The target is a GyrI-like domain-containing protein from an unclassified Paenibacillus.

Target sequence: MTDSIQPAADPFRRVLRPEIHIVGIEFQAPFTAVYMAKVMIPRLWSELERRRHEIVRQKQAGNSTGVTLSRSKIYRYVAGVEVSHLHEIPQGMVGLTLPACEYAVYTHQGGSDRAETDQTFLWLAEKLRQRGLEPNMTAYSLESRHSGDAQSMDIYIPLLDNAAEGVSP

Starting antibody Fv, numbered sequentially along each chain: VH: EVQLVESGGGLVQPGGSLRLSCAASGYTFSDYNYNWVRQAPGKGLEWVGWIDADTGDTTYAADFKRRFTFSLDTSKSTAYLQMNSLRAEDTAVYYCAKNKVIKIIGYGFIDVWGQGTLVTVSS VL: DIQLTQSPSSLSASVGDRVTITCSASQDIDFLLNWYQQKPGKAPKVLIYFAAFLQSGVPSRFSGSGSGTDFTLTISSLQPEDFATYYCQQSYSEVWTFGQGTKVEIK

Predicted complex (target, then binder):
């Protein structure tokens, strides 16, 4: 590459988010059974919509936040809403507190089909690696949909803190 | 570096038993699932199943569920394949292989293979 | 079980040729198809995961595409070291399966 060629602009933006609280309905499976997520995630969202009114202290009424966490050998997905603080959790729901973190954010245009969403996560992760940025695979990934916007969703991939990783040459 | 080394293959009579070993090194053994895949001479790859090295959970392809058993010795970073009631059609190279999971979506693929160990079942 | 059918079963091609191998699944498996290369006398190794993602260290002449039931592995300019058998494999279901393989011979 010569000096006259500029790299393309990043297809994503970087956003620092404070600590986040989520209340929602959970699906967990070992990685050997993650194929069930395609069936279960739509069911979680349907149930959340029926029970949304039970969740107190919602930060933005009607907004939705999906959370993916993979720890050890467990796939975990929570269909939920962001709340201002964890309070009385409805029966059959969970509360999560996500640490303050920098994210790469990409606006996914299209429906919430699980396969398309997963492909967008994979694509964004590859773009981050091409820019020398590493996803923080021990933190939560997010997918956020705003009330009234059925055709787009923000995809959040947590980034590693460069200071925390900078101990290697 | 990640390495898998199979051992325990050899000649066995029909109806006999054999235990294969898969010794893992270069990473934390309990972090992965270990697949067994076999290949009969001149034939394609056939998935036998896997074991979760942390939980001991197993999944077998239907043809093997009754005669083959997976197990672990975590103190030795080793996965085992116990084969019983062996038949001539079980003659194959047996590979162990670990999967890599792309945690952001939860799906995986096989990323590291051992070099295989030959099992020959003949009278 | 999900059946994977590769086409062709074997082929011969010259160095520099573009080679295309297909894999058809008996049901929709989204993008969850992987490609492996096996050279004679060696263990398989992964080339492409999840239909289109190139494994680290694999030459860029290899590429993959497809979704649903129909998938393609392409070698844009065949090299002598590409003599091997190629297998597709699905990781969509609880039970994993391989295609029957495609043997590529260099003329």

All structures and outcomes here reflect a model's predictions, not laboratory measurements.

## Design 1

VH N33A+D54E+G106F lowers predicted affinity relative to the starting Fv, which remains the template. VH A33 gives up the asparagine's hydrogen bond to target K73, while VH E54 rests against that lysine as the aspartate did. VH F106 packs against target F31, V34, S70 and Y75, where glycine made little contact. Neighbouring residues gain contacts with target D118 and F121 but lose packing on S70 and Y35. The added ring may disturb CDR-H3, or the missing hydrogen bond may outweigh it.

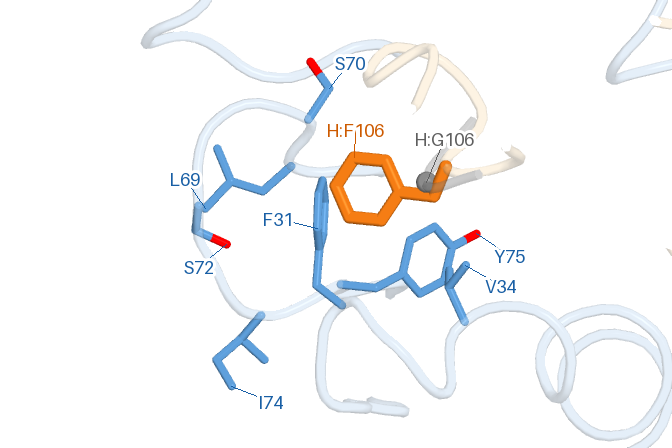
VH G106F is shown near target F31, V34, S70 and Y75, with the old side chain gray, the new one orange and target residues blue. Only one of the repeated predictions is pictured each time, with dashes for its possible hydrogen bonds; the text counts only contacts that most of the models share.

## Design 2

With VH D54E+I104V, the modelled interface deteriorates sharply. No reliable binding pose emerges, so only the former contacts can be read: VH D54 lies against target K73, and VH I104 against target F121 and I157. Valine is one carbon shorter and may underfill this hydrophobic site, although the accompanying mutation could also be responsible.

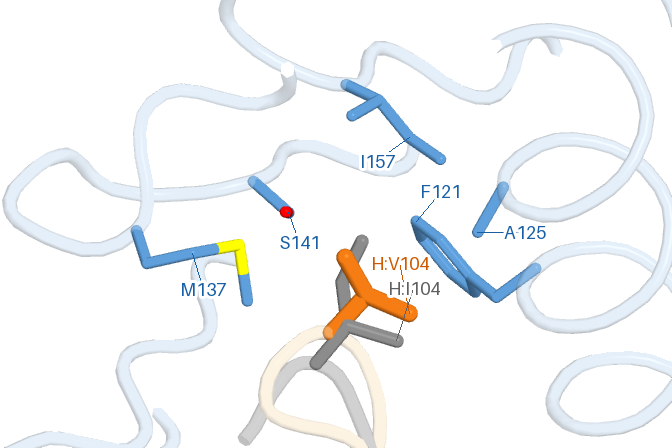
VH I104V is shown with target F121, M137 and I157.

## Design 3

Predicted affinity is higher for VH A53S+Y107L, which becomes the template. In CDR-H2, VH S53 donates or accepts through a hydroxyl that alanine lacks, and it forms a hydrogen bond with target K73. VH L107 keeps the tyrosine's packing on target Y35 but loses V34. The new hydrogen bond is the likelier source of the gain, though neither mutation is tested alone.

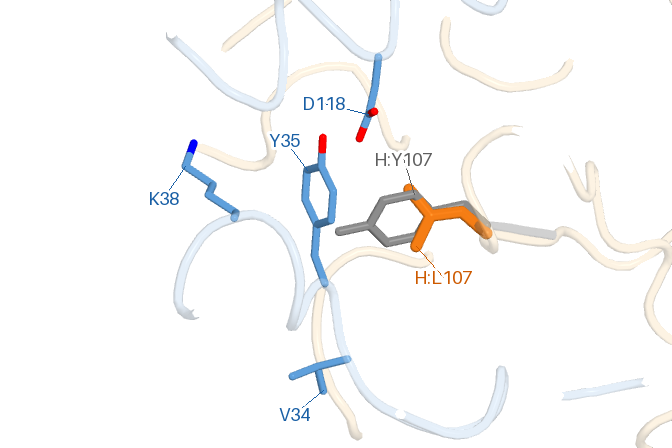
VH Y107L is shown with target V34, Y35, K38 and D118.

## Design 4

VH S30T+D52S and VL D30S together give much lower predicted affinity. VH T30 preserves a backbone hydrogen bond to target K73. VH S52, however, loses the aspartate's salt bridge to K73 and only grazes target T32, while VL S30 loses the salt bridge to target K38 and most of the contact with A115. Removing the charged partners of two lysines at once plausibly explains the drop.

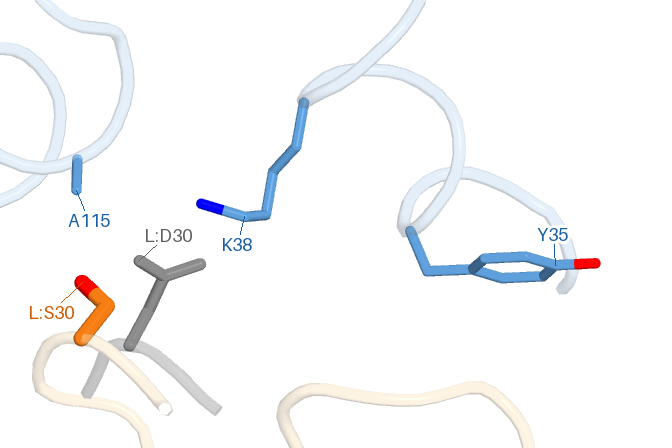
VL D30S is shown with target Y35, K38 and A115.

## Design 5

VH D52H+K103V causes a severe deterioration of the modelled interface, leaving the pose uncertain. In the template, VH D52 pairs with target K73 and packs on T32, while VH K103 packs on target S70 and forms a backbone hydrogen bond with it. Histidine cannot supply the negative charge, and the short, branched valine may fit poorly beside S70. Either could contribute.

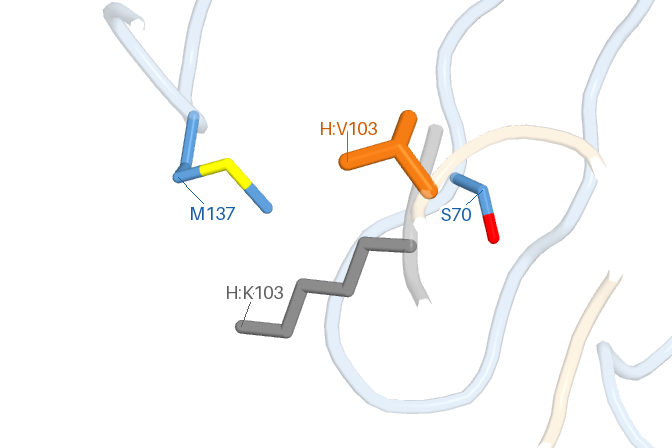
VH K103V is shown with target S70 and M137.

## Design 6

The modelled interface improves with VH N33D+L107Y, and both mutations are carried forward. VH N33 makes only marginal contact in the template, whereas VH D33 packs on target T32 and forms a second salt bridge to K73. VH D52 also gains a hydrogen bond to T32. The restored VH Y107 again covers both target V34 and Y35. Charge complementarity and broader aromatic packing may both help.

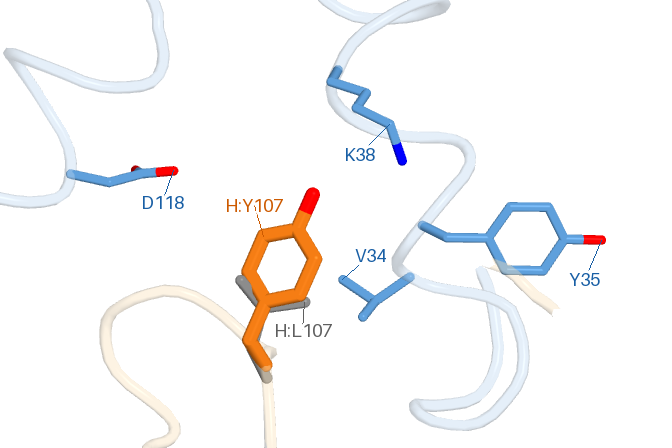
VH L107Y is shown with target V34, Y35, K38 and D118.

## Design 7

For VH D33N with VL F53Y, predicted affinity is far lower. VH N33 offers target K73 a hydrogen bond in place of the salt bridge, and both it and VH D52 lose contact with target T32. VL Y53 keeps target L122, adds E126, and trades packing on W123 for a hydrogen bond to its backbone. VH I102 also leaves L122. Read alongside design 6, this suggests that the charge at VH 33 matters, although the tyrosine may share the cost.

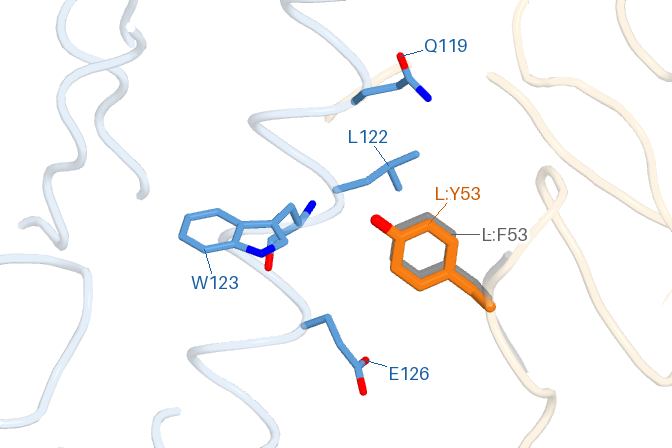
VL F53Y is shown with target Q119, L122, W123 and E126.

## Design 8

VL Y92L+E94Y makes the modelled interface deteriorate. In CDR-L3, VL Y92 packs along target K38 and forms a backbone hydrogen bond to it; leucine loses both and merely brushes target Y35. VL Y94 packs on Y35 as glutamate did, adding no new partner. A salt bridge from VL D30 to K38 appears, but VH Y32 loses its backbone hydrogen bond to target K73. The flat ring at VL 92 may suit the lysine's aliphatic stem better than leucine does.

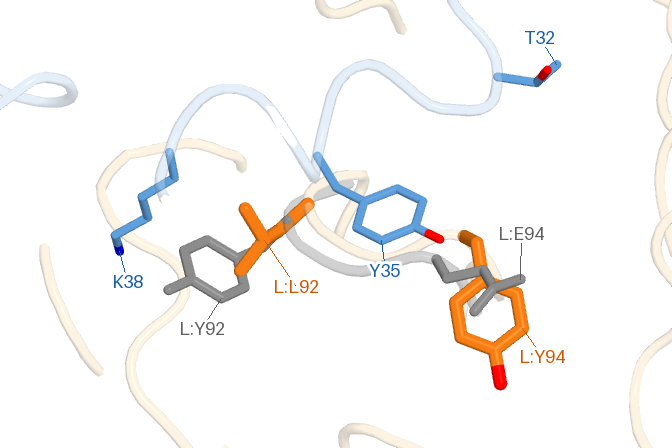
VL Y92L+E94Y is shown with target T32, Y35 and K38.

## Design 9

Predicted affinity is much lower with VH S30Q+D31Y+K103F, and the complex cannot be modelled with confidence. In the template, VH S30 and D31 sit at the fringe of target K73, while VH K103 contacts target F31 and S70. A rigid phenylalanine may crowd that site, or the larger CDR-H1 residues and lost negative charge may unsettle K73. The three mutations cannot be separated.

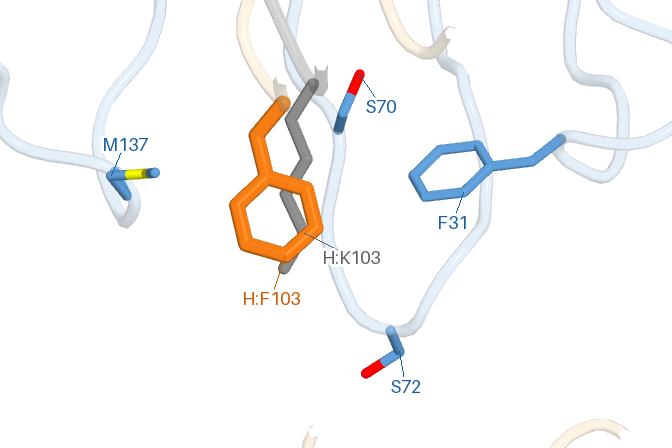
VH K103F is shown with target F31, S70, S72 and M137.

## Design 10

VH K103L+G108P combined with VL F53W raises predicted affinity and becomes the template. VH L103 retains the lysine's contacts with target F31 and S70, including the backbone hydrogen bond, and adds M137. Leucine may suit these largely nonpolar surroundings, being longer than valine and less bulky than phenylalanine. VH P108 only skims target F31 and V34 but could stiffen CDR-H3.

The larger ring of VL W53 extends packing from target L122 and W123 to E126. Meanwhile, VH I102 and VL F31 lose contact with L122, and VH Y107 with target Y35. The gain belongs to the combination as a whole.

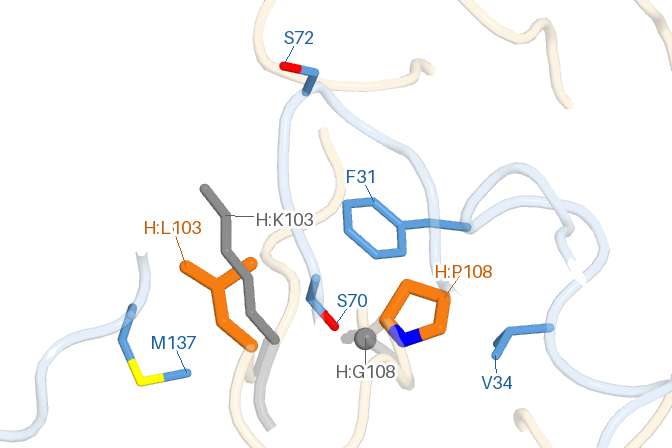
VH K103L+G108P is shown with target F31, V34, S70, S72 and M137.

## Design 11

Under VH D31F plus VL F50Y, the modelled interface deteriorates markedly. VH F31 stays as peripheral to target K73 as the aspartate was, while VL Y50 packs more fully on target L122 than phenylalanine did. VL D30 gains a salt bridge to target K38, but VL Y92 loses its backbone hydrogen bond there, and VH D33 and D52 each lose a contact with target T32. These indirect losses, and less negative charge near K73, may account for the result.

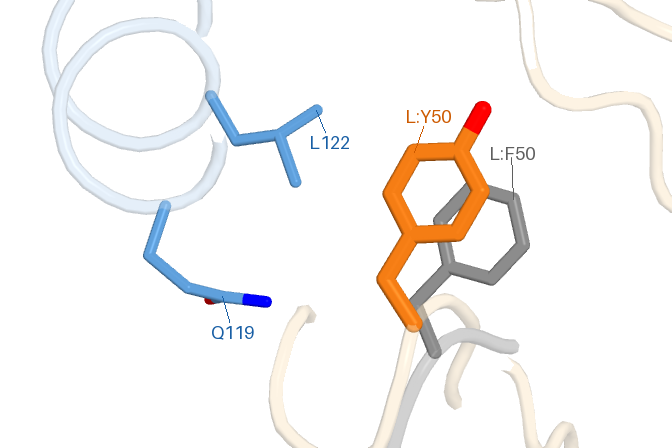
VL F50Y is shown with target Q119 and L122.

## Design 12

VH S53Q+I105M is predicted to have far lower affinity. VH Q53 loses the serine's hydrogen bond to target K73, while VH M105 packs on target D118 and L122 as isoleucine did. VL F50 gains packing on L122, and VL Y92 loses its backbone hydrogen bond to target K38. Together with design 3, this suggests that a short hydroxyl side chain fits VH 53, though methionine's flexibility may also be costly.

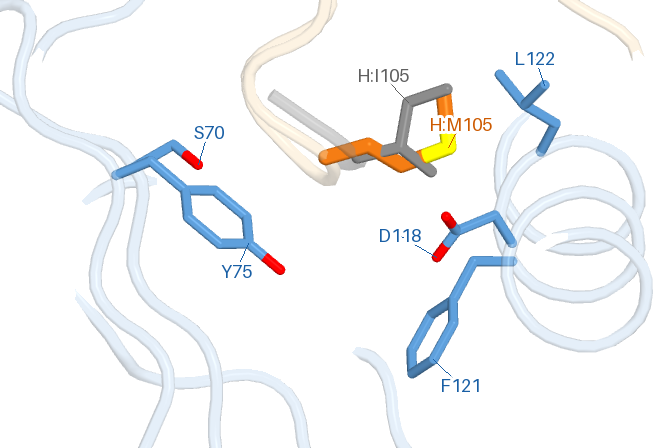
VH I105M is shown with target S70, Y75, D118, F121 and L122.

## Design 13

Predicted affinity falls with VH D54Y+I105L. VH Y54 keeps contact with target K73 and adds I74, VH L105 retains target D118 and L122, and VH Y107 gains a hydrogen bond to D118. These contacts do not explain the decline. Lost negative charge near K73 or a poorer side-chain shape at VH 105 are possible causes.

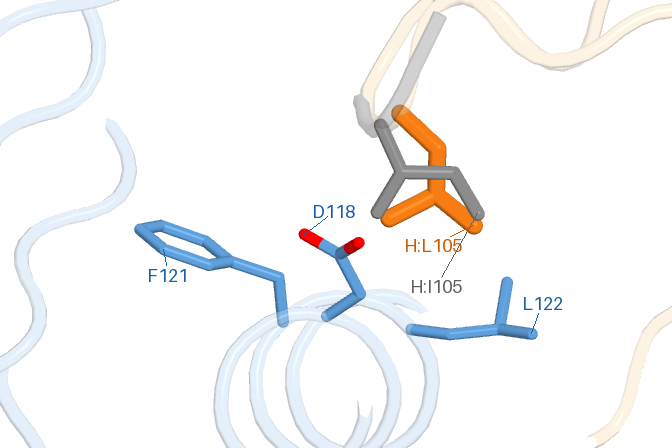
VH I105L is shown with target D118, F121 and L122.

## Design 14

The modelled interface deteriorates with VL D30E+F31L. VL E30 packs on target A115 as before, while VL L31 keeps A115 and Q119 but loses the ring's contact with D118. VH I102 and VL F50 gain packing on target L122 and D118, respectively. The backbone hydrogen bond to target S70 shifts from VH L103 to I104, and packing on target F31 and K73 diminishes. The smaller residue at VL 31 may let the interface shift unfavorably.

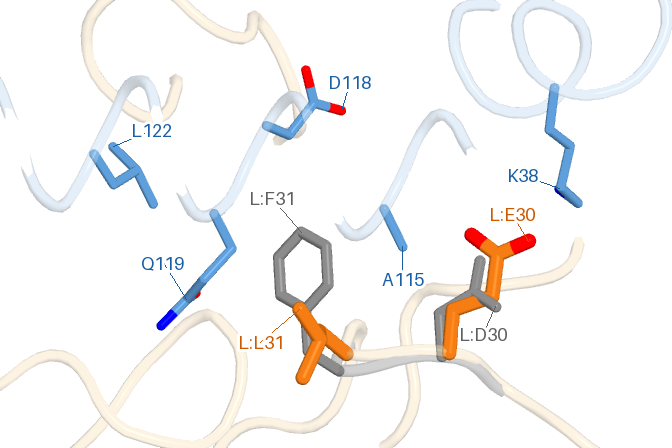
VL F31L+D30E is shown with target K38, A115, D118, Q119 and L122.

## Final design and target preferences

Design 10 is the best overall, with a confidently modelled interface and much higher predicted affinity than the starting Fv. It carries VH N33D+A53S+K103L+G108P and VL F53W.

Final sequence: VH: EVQLVESGGGLVQPGGSLRLSCAASGYTFSDYDYNWVRQAPGKGLEWVGWIDSDTGDTTYAADFKRRFTFSLDTSKSTAYLQMNSLRAEDTAVYYCAKNKVILIIGYPFIDVWGQGTLVTVSS VL: DIQLTQSPSSLSASVGDRVTITCSASQDIDFLLNWYQQKPGKAPKVLIYFAAWLQSGVPSRFSGSGSGTDFTLTISSLQPEDFATYYCQQSYSEVWTFGQGTKVEIK

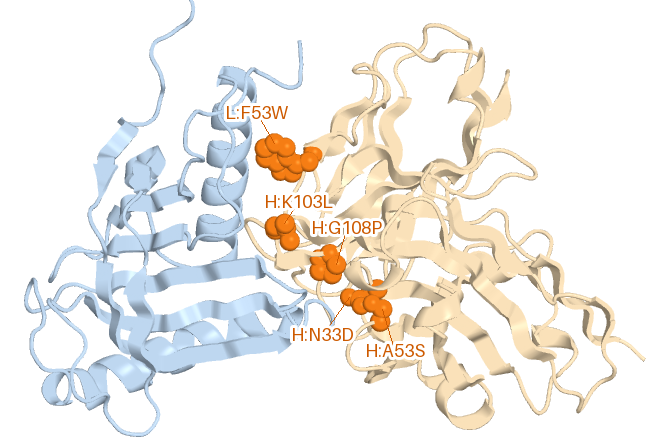
The final complex is shown with the target pale blue, the binder pale orange and side chains that differ from the start as orange spheres.

The predictions favor a compact, acidic and polar site around target K73: aspartates at VH 33 and 52, which also contact target T32, serine at VH 53 and aspartate at VH 54. In CDR-H3, they favor aliphatic side chains, with VH L103 against target F31, S70 and M137, VH I104 against F121, M137 and I157, and VH I105 against D118 and L122. Aromatic residues complete the preferred interface: VH Y107 on target V34, VL F31 on A115, D118 and Q119, VL W53 on L122, W123 and E126, and VL Y92 along K38.

The predictions disfavor removing acidic residues near target K73, enlarging the residues around it, or replacing the isoleucines at VH 104 and 105. Additional contacts alone do not ensure a better modelled interface. Because every design combines mutations, these position-level preferences remain inferences.